Editing a nanobody against an Acidobacteriota response regulatory domain-containing protein

Target sequence: MKPLNVVIAQRECKTAETLARDLQNHFKMIAVARDLEEMRRTVPKHRADVAIIDLEAASLIEVDQLRREYPELTIVCTHRLADEGMWQAALSSGAQDCCHPSDVRSIVLAASRTQVMSRTTAA

Starting nanobody (VHH) sequence: QVQLQESGGGLVQPGGSLRLSCAASGLTVSNYNMGWFRQAPGKEREFVAMIRSIDGSTDYADSVKGRFTISRDNGKNTVYLQMDSLKPEDTAVYYCAASRIYTDGGPSPELYGSWGQGTQVTVSS

Co-folded model of the target and the binder:
Amino acid sequence: MKPLNVVIAQRECKTAETLARDLQNHFKMIAVARDLEEMRRTVPKHRADVAIIDLEAASLIEVDQLRREYPELTIVCTHRLADEGMWQAALSSGAQDCCHPSDVRSIVLAASRTQVMSRTTAA
Amino acid sequence: QVQLQESGGGLVQPGGSLRLSCAASGLTVSNYNMGWFRQAPGKEREFVAMIRSIDGSTDYADSVKGRFTISRDNGKNTVYLQMDSLKPEDTAVYYCAASRIYTDGGPSPELYGSWGQGTQVTVSS
């Protein structure tokens, strides 16, 4: 279990509940937000370290805005069509990765990776 | 590993009071969203009260608001439900539950990963 607080933004309720249940033993605390407005309130309220944002719940412009607002927040995007183009667009907006919402292993790995610039920040 | 053990149930007259306790082992109650649920025969399990890990804020079902109070004692690793002004419709098995998942929307039993075995509360008219 990682000592990270995670917020999930997912429009579809059943998908959000399934993902939250699958993640609960990997992280310290999980909060579920139904849309971006709730996500923005939830990030500071829960001292979120990671945001998992479904791209049917938020646009990549909104991802970029959230990344700039919270530079230490790790963002992992999800999409049911997480193809190469979507993956590249998500990274360009500041996300750490873009995964299928059912791919729990990839989500956990992406959420657990440190947001580091270079080896100089690790010194 | 995780165990939640409820106690304090029993038979009480309408208008009476009971205090339920939920003793936890294998988890620290202050690190979890702790809740009470109840289930009457033939009905779905319903939310009663919760206390949130993050800020200690509480929430109650409308049917018990003003009559029931959830609290926790971190030193005893125990959560309580003080039930006052009891009514026959409060008759149910009461369950303690723990979750690391927070939602702003109504608390779903499906989001609670740890449950006690329940304690019977009977309010006889």

The site on the target centers on a strand running from M29 to V32. Helical residues E17, A20, R21 and Q24 form one flank, and E38, R41, K45 and H46 form the other. The binder reaches this surface mostly through its CDR3 loop, whose backbone hydrogen-bonds to the strand, while I54 in CDR2 rests against target H46.

All structures here are modeled, and every effect on binding is a prediction drawn from them, not a measurement. Each trial edits the parent sequence, meaning the best design so far. Residues are numbered sequentially along each chain, not by an antibody scheme.

What happens with D55P in CDR2 and D104T in CDR3? Binder D55 grazes target K45, and binder D104 sits near another negative charge, target E38. The variant ranks worse, and the parent sequence stays. Its placement on the target is uncertain, so the contacts offer no explanation. Proline may restrict CDR2 enough to outweigh any relief from charge repulsion.

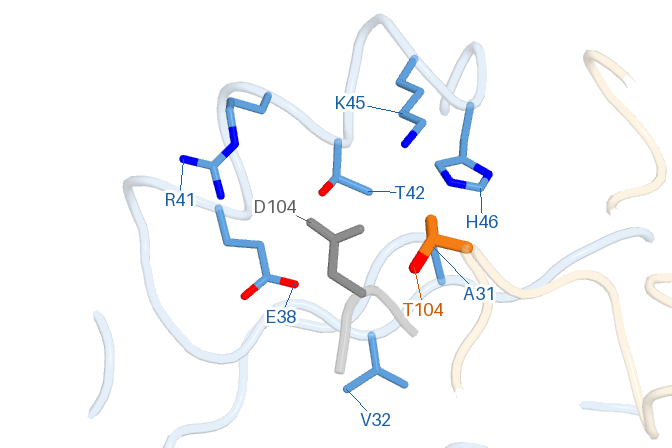
D104T is overlaid on the parent's pose near target E38, R41 and K45, with the old side chain gray, the new one orange and target residues blue. In every panel, a dashed line is a polar contact in that particular model; a bond that most other predictions lack is treated as absent in the text.

How do I101V and E110S affect CDR3? Binder I101 lies against target A20 and Q24, while binder E110 is close to the similarly charged target E17. Predicted affinity increases, and both edits enter the parent sequence.

V101 keeps those contacts and adds target I30, and S110 hydrogen-bonds to target E17. Binder S99, R100 and L111 gain interactions with target Q24, although binder Y102 and T103 lose theirs with target V32. A better fit for the smaller valine or reduced repulsion could explain the gain, but neither edit is tested alone.

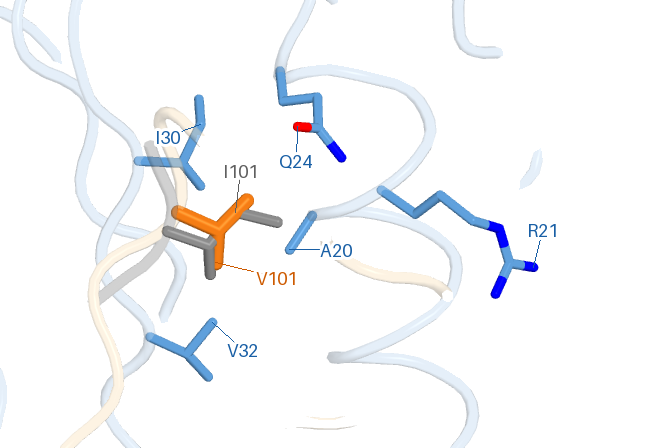
I101V is shown with target A20, R21, Q24, I30 and V32.

What do two small polar residues, Y102T and L111S, do to CDR3? Binder Y102 touches target A31 and H46, hydrogen-bonds to K45 and pairs with the backbone of I30. Binder L111 leans on target E17 and makes a backbone hydrogen bond to Q24. Predicted binding is far weaker, so both edits are dropped. No reliable arrangement emerges, plausibly because the short side chains cannot cover the surface that tyrosine and leucine bury.

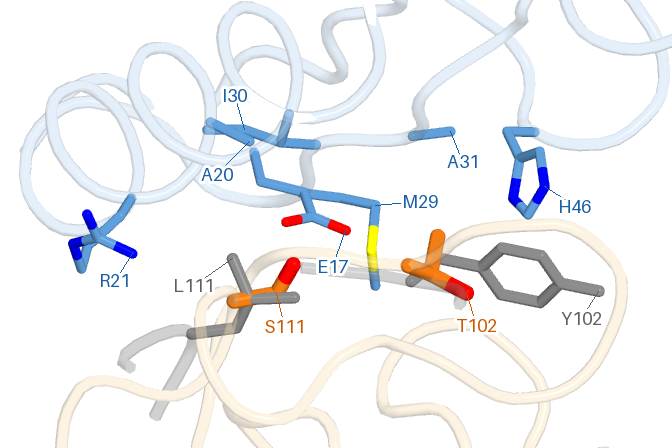
Y102T and L111S appear with target E17, A20, I30, A31 and H46.

And if the CDR3 edits are L111K and Y112Q? Binder L111 contacts target E17 and Q24, and its neighbor Y112 only brushes Q24. This pair is expected to hurt greatly and is not kept. The complex cannot be modeled with confidence. Lysine might attract target E17, but it would also bring positive charge near target R21, and losing the tyrosine ring may unsettle the loop.

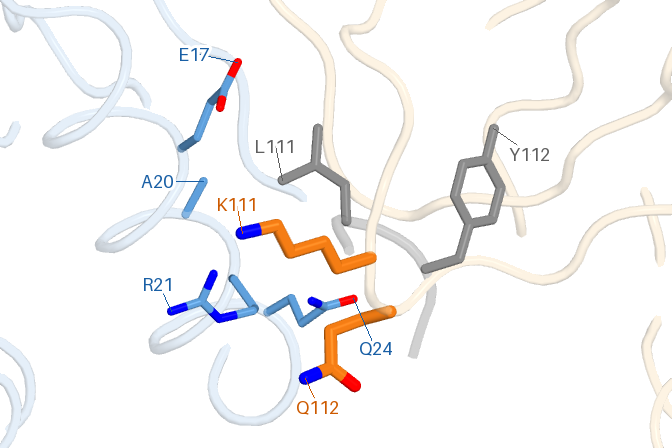
L111K and Y112Q are drawn beside target E17, A20, R21 and Q24.

How does the site respond to the charged pair Y102D and L111R? In the parent, binder Y102 spans the target strand and the K45 and H46 flank, while binder L111 meets target E17 and Q24. Predicted affinity decreases sharply, leaving the parent sequence unchanged. The new contacts are unresolved. A likely cost is that charged groups must shed water to occupy places suited to a ring and a nonpolar chain.

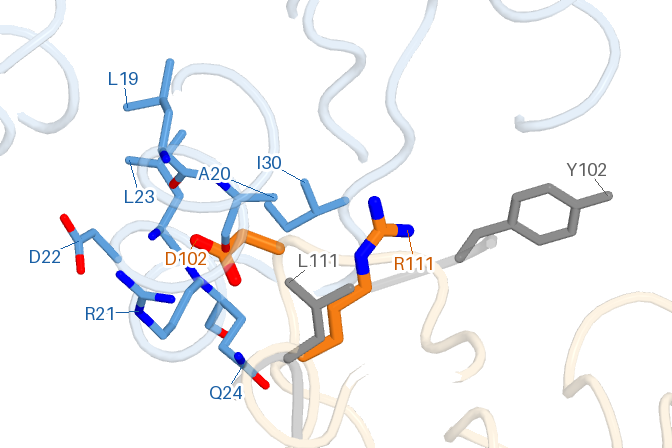
The Y102D and L111R variant is laid onto the parent's pose, with target A20, R21, Q24 and I30.

What about the hydrophobic edits Y102L and Y112F? Binder Y102 has its ring against target A31 and H46, and binder Y112 lightly touches target Q24. The design ranks far worse and is set aside. It has no dependable bound position. Hydrophobicity alone may be insufficient at 102, since leucine lacks both the flat ring and the hydroxyl, though the edit at 112 could contribute.

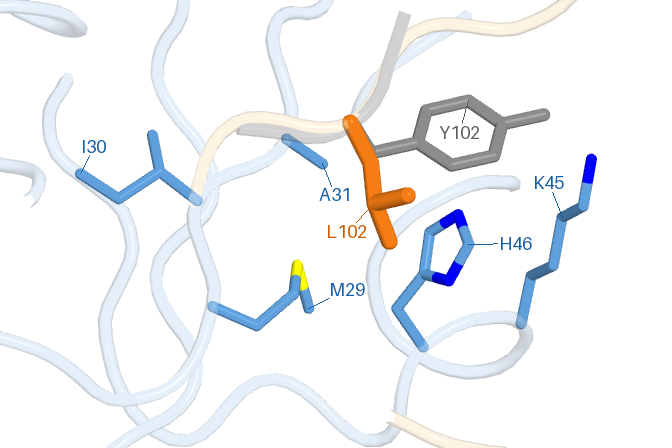
Y102L is shown among target M29, I30, A31, K45 and H46.

What follows from G106L together with S110E, which restores the starting glutamate? In CDR3, G106 has no lasting target contact, and S110 hydrogen-bonds to target E17. Predicted binding is about the same, so the parent sequence is retained. L106 makes no steady contact either, while E110 forms a salt bridge with target R21. Position 110 seems able to use either polar partner, which cautions against crediting the earlier gain to serine alone.

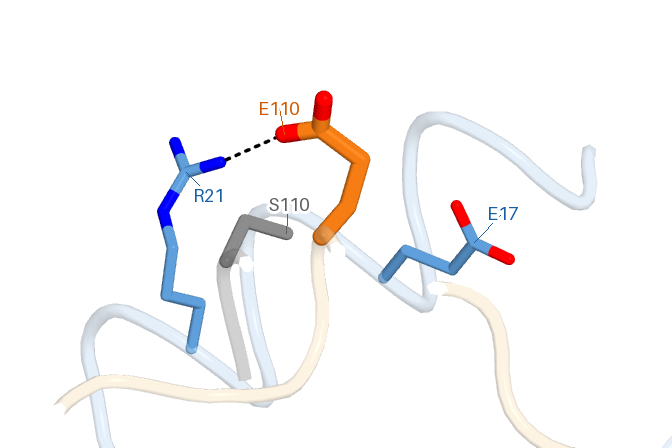
S110E appears with target E17 and R21.

How do T103I and D104R fare in the middle of CDR3? Binder T103 has no steady partner in this parent, and binder D104 remains near target E38. Together they are expected to help, and both are carried forward.

I103 nestles against target E17 and V32, binder Y102 regains its backbone bond to V32, and binder L111 reaches target A20. Binder S99 and V101 let go of target Q24, and Y102 loses its bond to target K45. Isoleucine may steady the strand pairing by covering nonpolar surface. Arginine removes the repulsion with E38 but sits near the positive target R41, so its contribution is unclear.

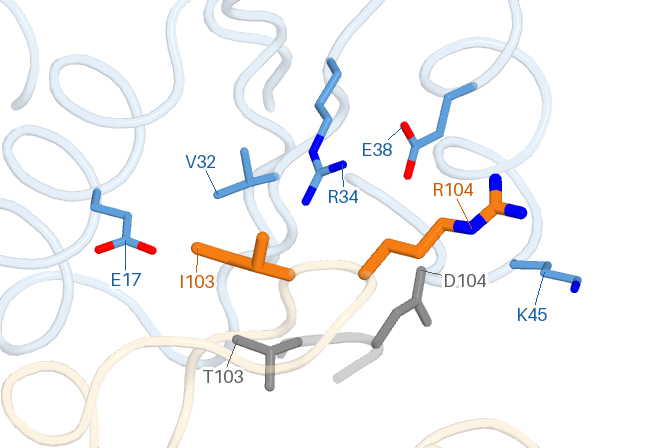
T103I and D104R are drawn with target E17, V32, R34, E38 and K45.

What is the effect of S53L in CDR2 and P107V in CDR3? Binder S53 skims target M29, and binder P107 makes no sustained contact. The combination is predicted to be very harmful and is discarded. The binder's position becomes uncertain, which such slight original contacts do not explain. Leucine may crowd the interface, or proline may be needed to shape CDR3.

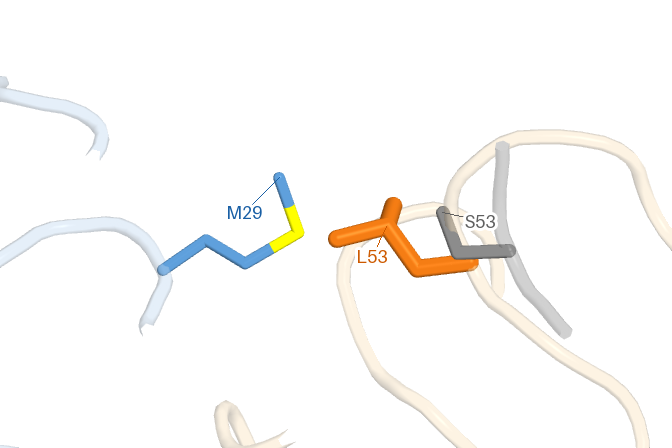
S53L is shown next to target M29.

Where do the polar swaps D55S and S108N lead? D55 in CDR2 is just within reach of target K45, and S108 in CDR3 now hydrogen-bonds to target E17. Predicted binding is much weaker, and the parent sequence stands. There is no trustworthy model of the new contacts. The longer asparagine may fit poorly beside E17, or removing aspartate may cost some attraction to the target's positive flank.

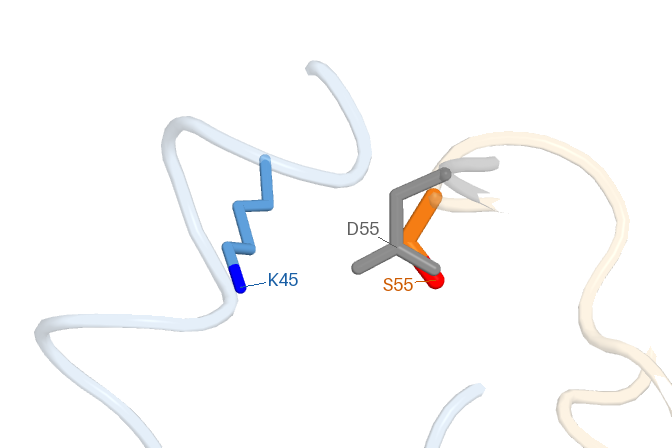
D55S is overlaid on the parent's pose beside target K45.

What if R52G removes an arginine from CDR2 while Y102R adds one to CDR3? Binder R52 hydrogen-bonds to target H46, near the like charge of K45. Binder Y102 touches target A31 and pairs with the backbones of I30 and V32. The variant ranks worse and is not adopted.

G52 has no steady contact, whereas R102 preserves the strand interactions and both touches and hydrogen-bonds to target H46. That replacement bond apparently does not make up for losing the original arginine, the aromatic ring or both.

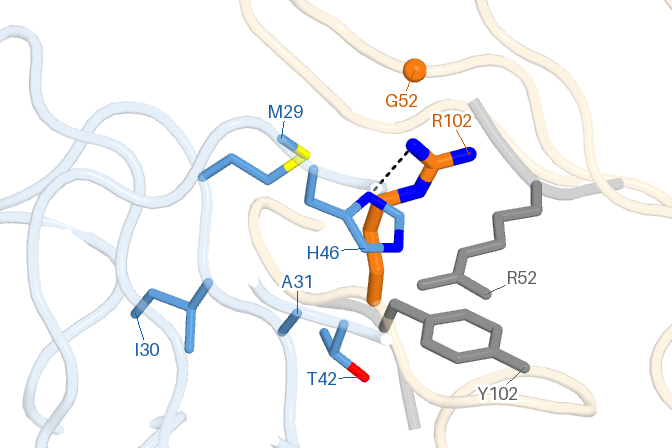
R52G and Y102R appear with target M29, I30, A31, T42 and H46.

How does CDR3 take R104L and P107R? Binder R104 lies near the similarly charged target R41, and binder P107 has no regular partner. Predicted affinity decreases steeply, so neither edit stays. The bound arrangement is unclear. Both trials that replace P107 fare badly, hinting at a role in loop shape, although each carries another edit.

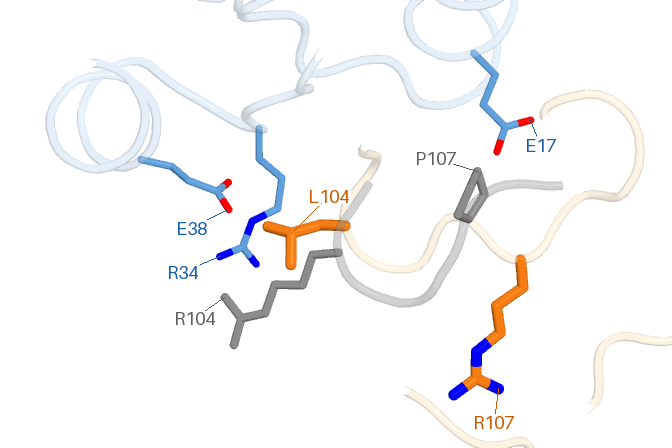
R104L and P107R are shown with target E17, R34 and E38.

What comes of exchanging two CDR3 serines through S99G and S108P? Binder S99 no longer holds a target contact, while binder S108 hydrogen-bonds to target E17. Predicted binding is far stronger, and this becomes the parent sequence.

G99 brushes target M29, and P108 rests against target E17, which binder I103 no longer touches. These modest contact changes hardly account for so large a gain. Glycine permits unusual backbone angles and proline limits motion, so together they may help the loop adopt its bound shape.

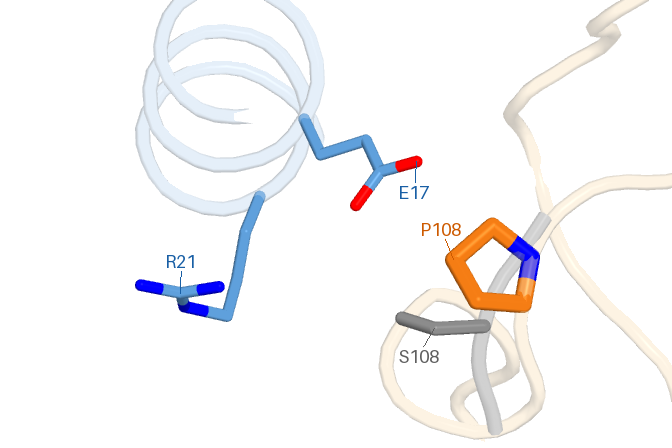
S108P is drawn beside target E17 and R21.

How does Y102R behave in this parent, paired with S53N? Binder Y102 lies along target I30, A31 and V32, and S53 in CDR2 has a glancing contact with target M29. The pair ranks far worse and is left behind. This time the arginine variant cannot be placed reliably. Losing the ring may again be costly, as may enlarging the small residue at 53.

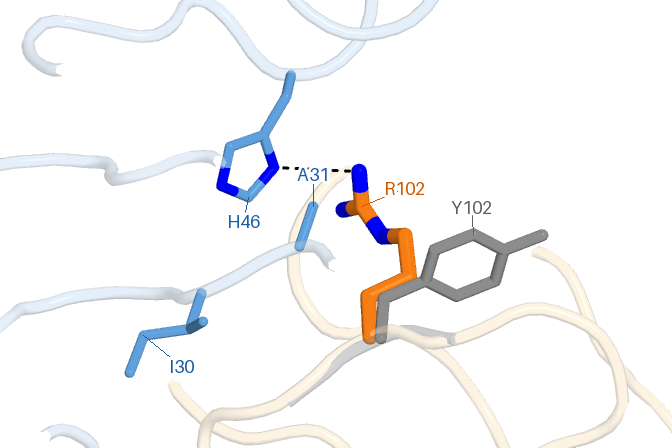
Y102R appears near target I30, A31 and H46.

What do G99D and the reversion I103T do? In CDR3, G99 grazes target M29, and I103 sits against target V32. These edits are expected to hurt severely, and the parent sequence is kept. No clear binding geometry remains. Aspartate may impose bulk and charge where the backbone needs freedom, while threonine offers V32 less nonpolar surface.

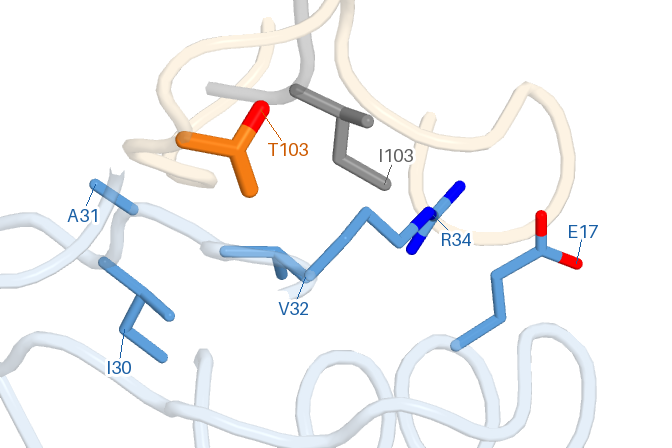
I103T is laid onto the parent's pose with target E17, I30, A31, V32 and R34.

What happens with Y102F and I103L, side by side in CDR3? Binder Y102 touches target A31 and bonds to the backbones of I30 and V32, while binder I103 covers V32. Predicted affinity decreases greatly, and the edits are rejected.

F102 and L103 keep those interactions, and binder R104 even gains a salt bridge with target E38, so the contacts do not explain the loss. The tyrosine hydroxyl may matter in a subtler way, or isoleucine's branching near the backbone may support a strand shape better than leucine does.

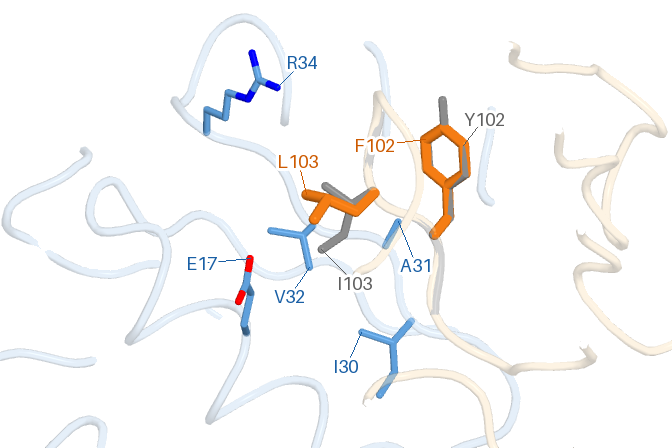
Y102F and I103L are shown with target E17, I30, A31, V32 and R34.

The best design overall carries S99G, I101V, T103I, D104R, S108P and E110S, all in CDR3. It ranks far better than the starting nanobody, and its interface is predicted with confidence.

Final sequence: QVQLQESGGGLVQPGGSLRLSCAASGLTVSNYNMGWFRQAPGKEREFVAMIRSIDGSTDYADSVKGRFTISRDNGKNTVYLQMDSLKPEDTAVYYCAAGRVYIRGGPPPSLYGSWGQGTQVTVSS

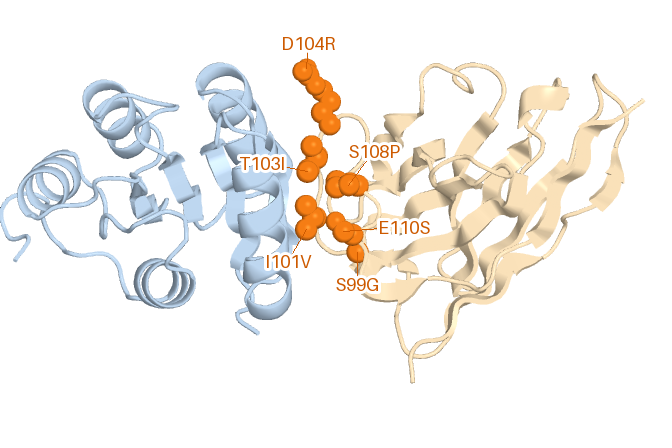
The whole final complex has the target in pale blue and the binder in pale orange, with side chains that differ from the start as orange spheres.

What does this target want from a binder? The predictions favor a CDR3 that pairs with the target strand at I30 and V32 through the backbones of binder R100 and Y102. Tyrosine is preferred at 102, where every replacement ranks lower, though always alongside another edit. Nonpolar side chains suit the surrounding surface: binder V101 on target A20, binder I103 on target V32, and binder L111 on target A20 and R21. From CDR2, R52 and I54 engage target H46.

The predictions also favor G99 and P108 together, with P107 retained, probably for loop shape, while binder position 110 appears to accept serine or glutamate. They argue against polar or charged replacements at 111, larger residues at 53 and giving up D55, all on the evidence of paired edits. Removing a like-charge pairing or adding a salt bridge does not by itself ensure stronger predicted binding, so the backbone pairing and the close fit around it are the features to protect.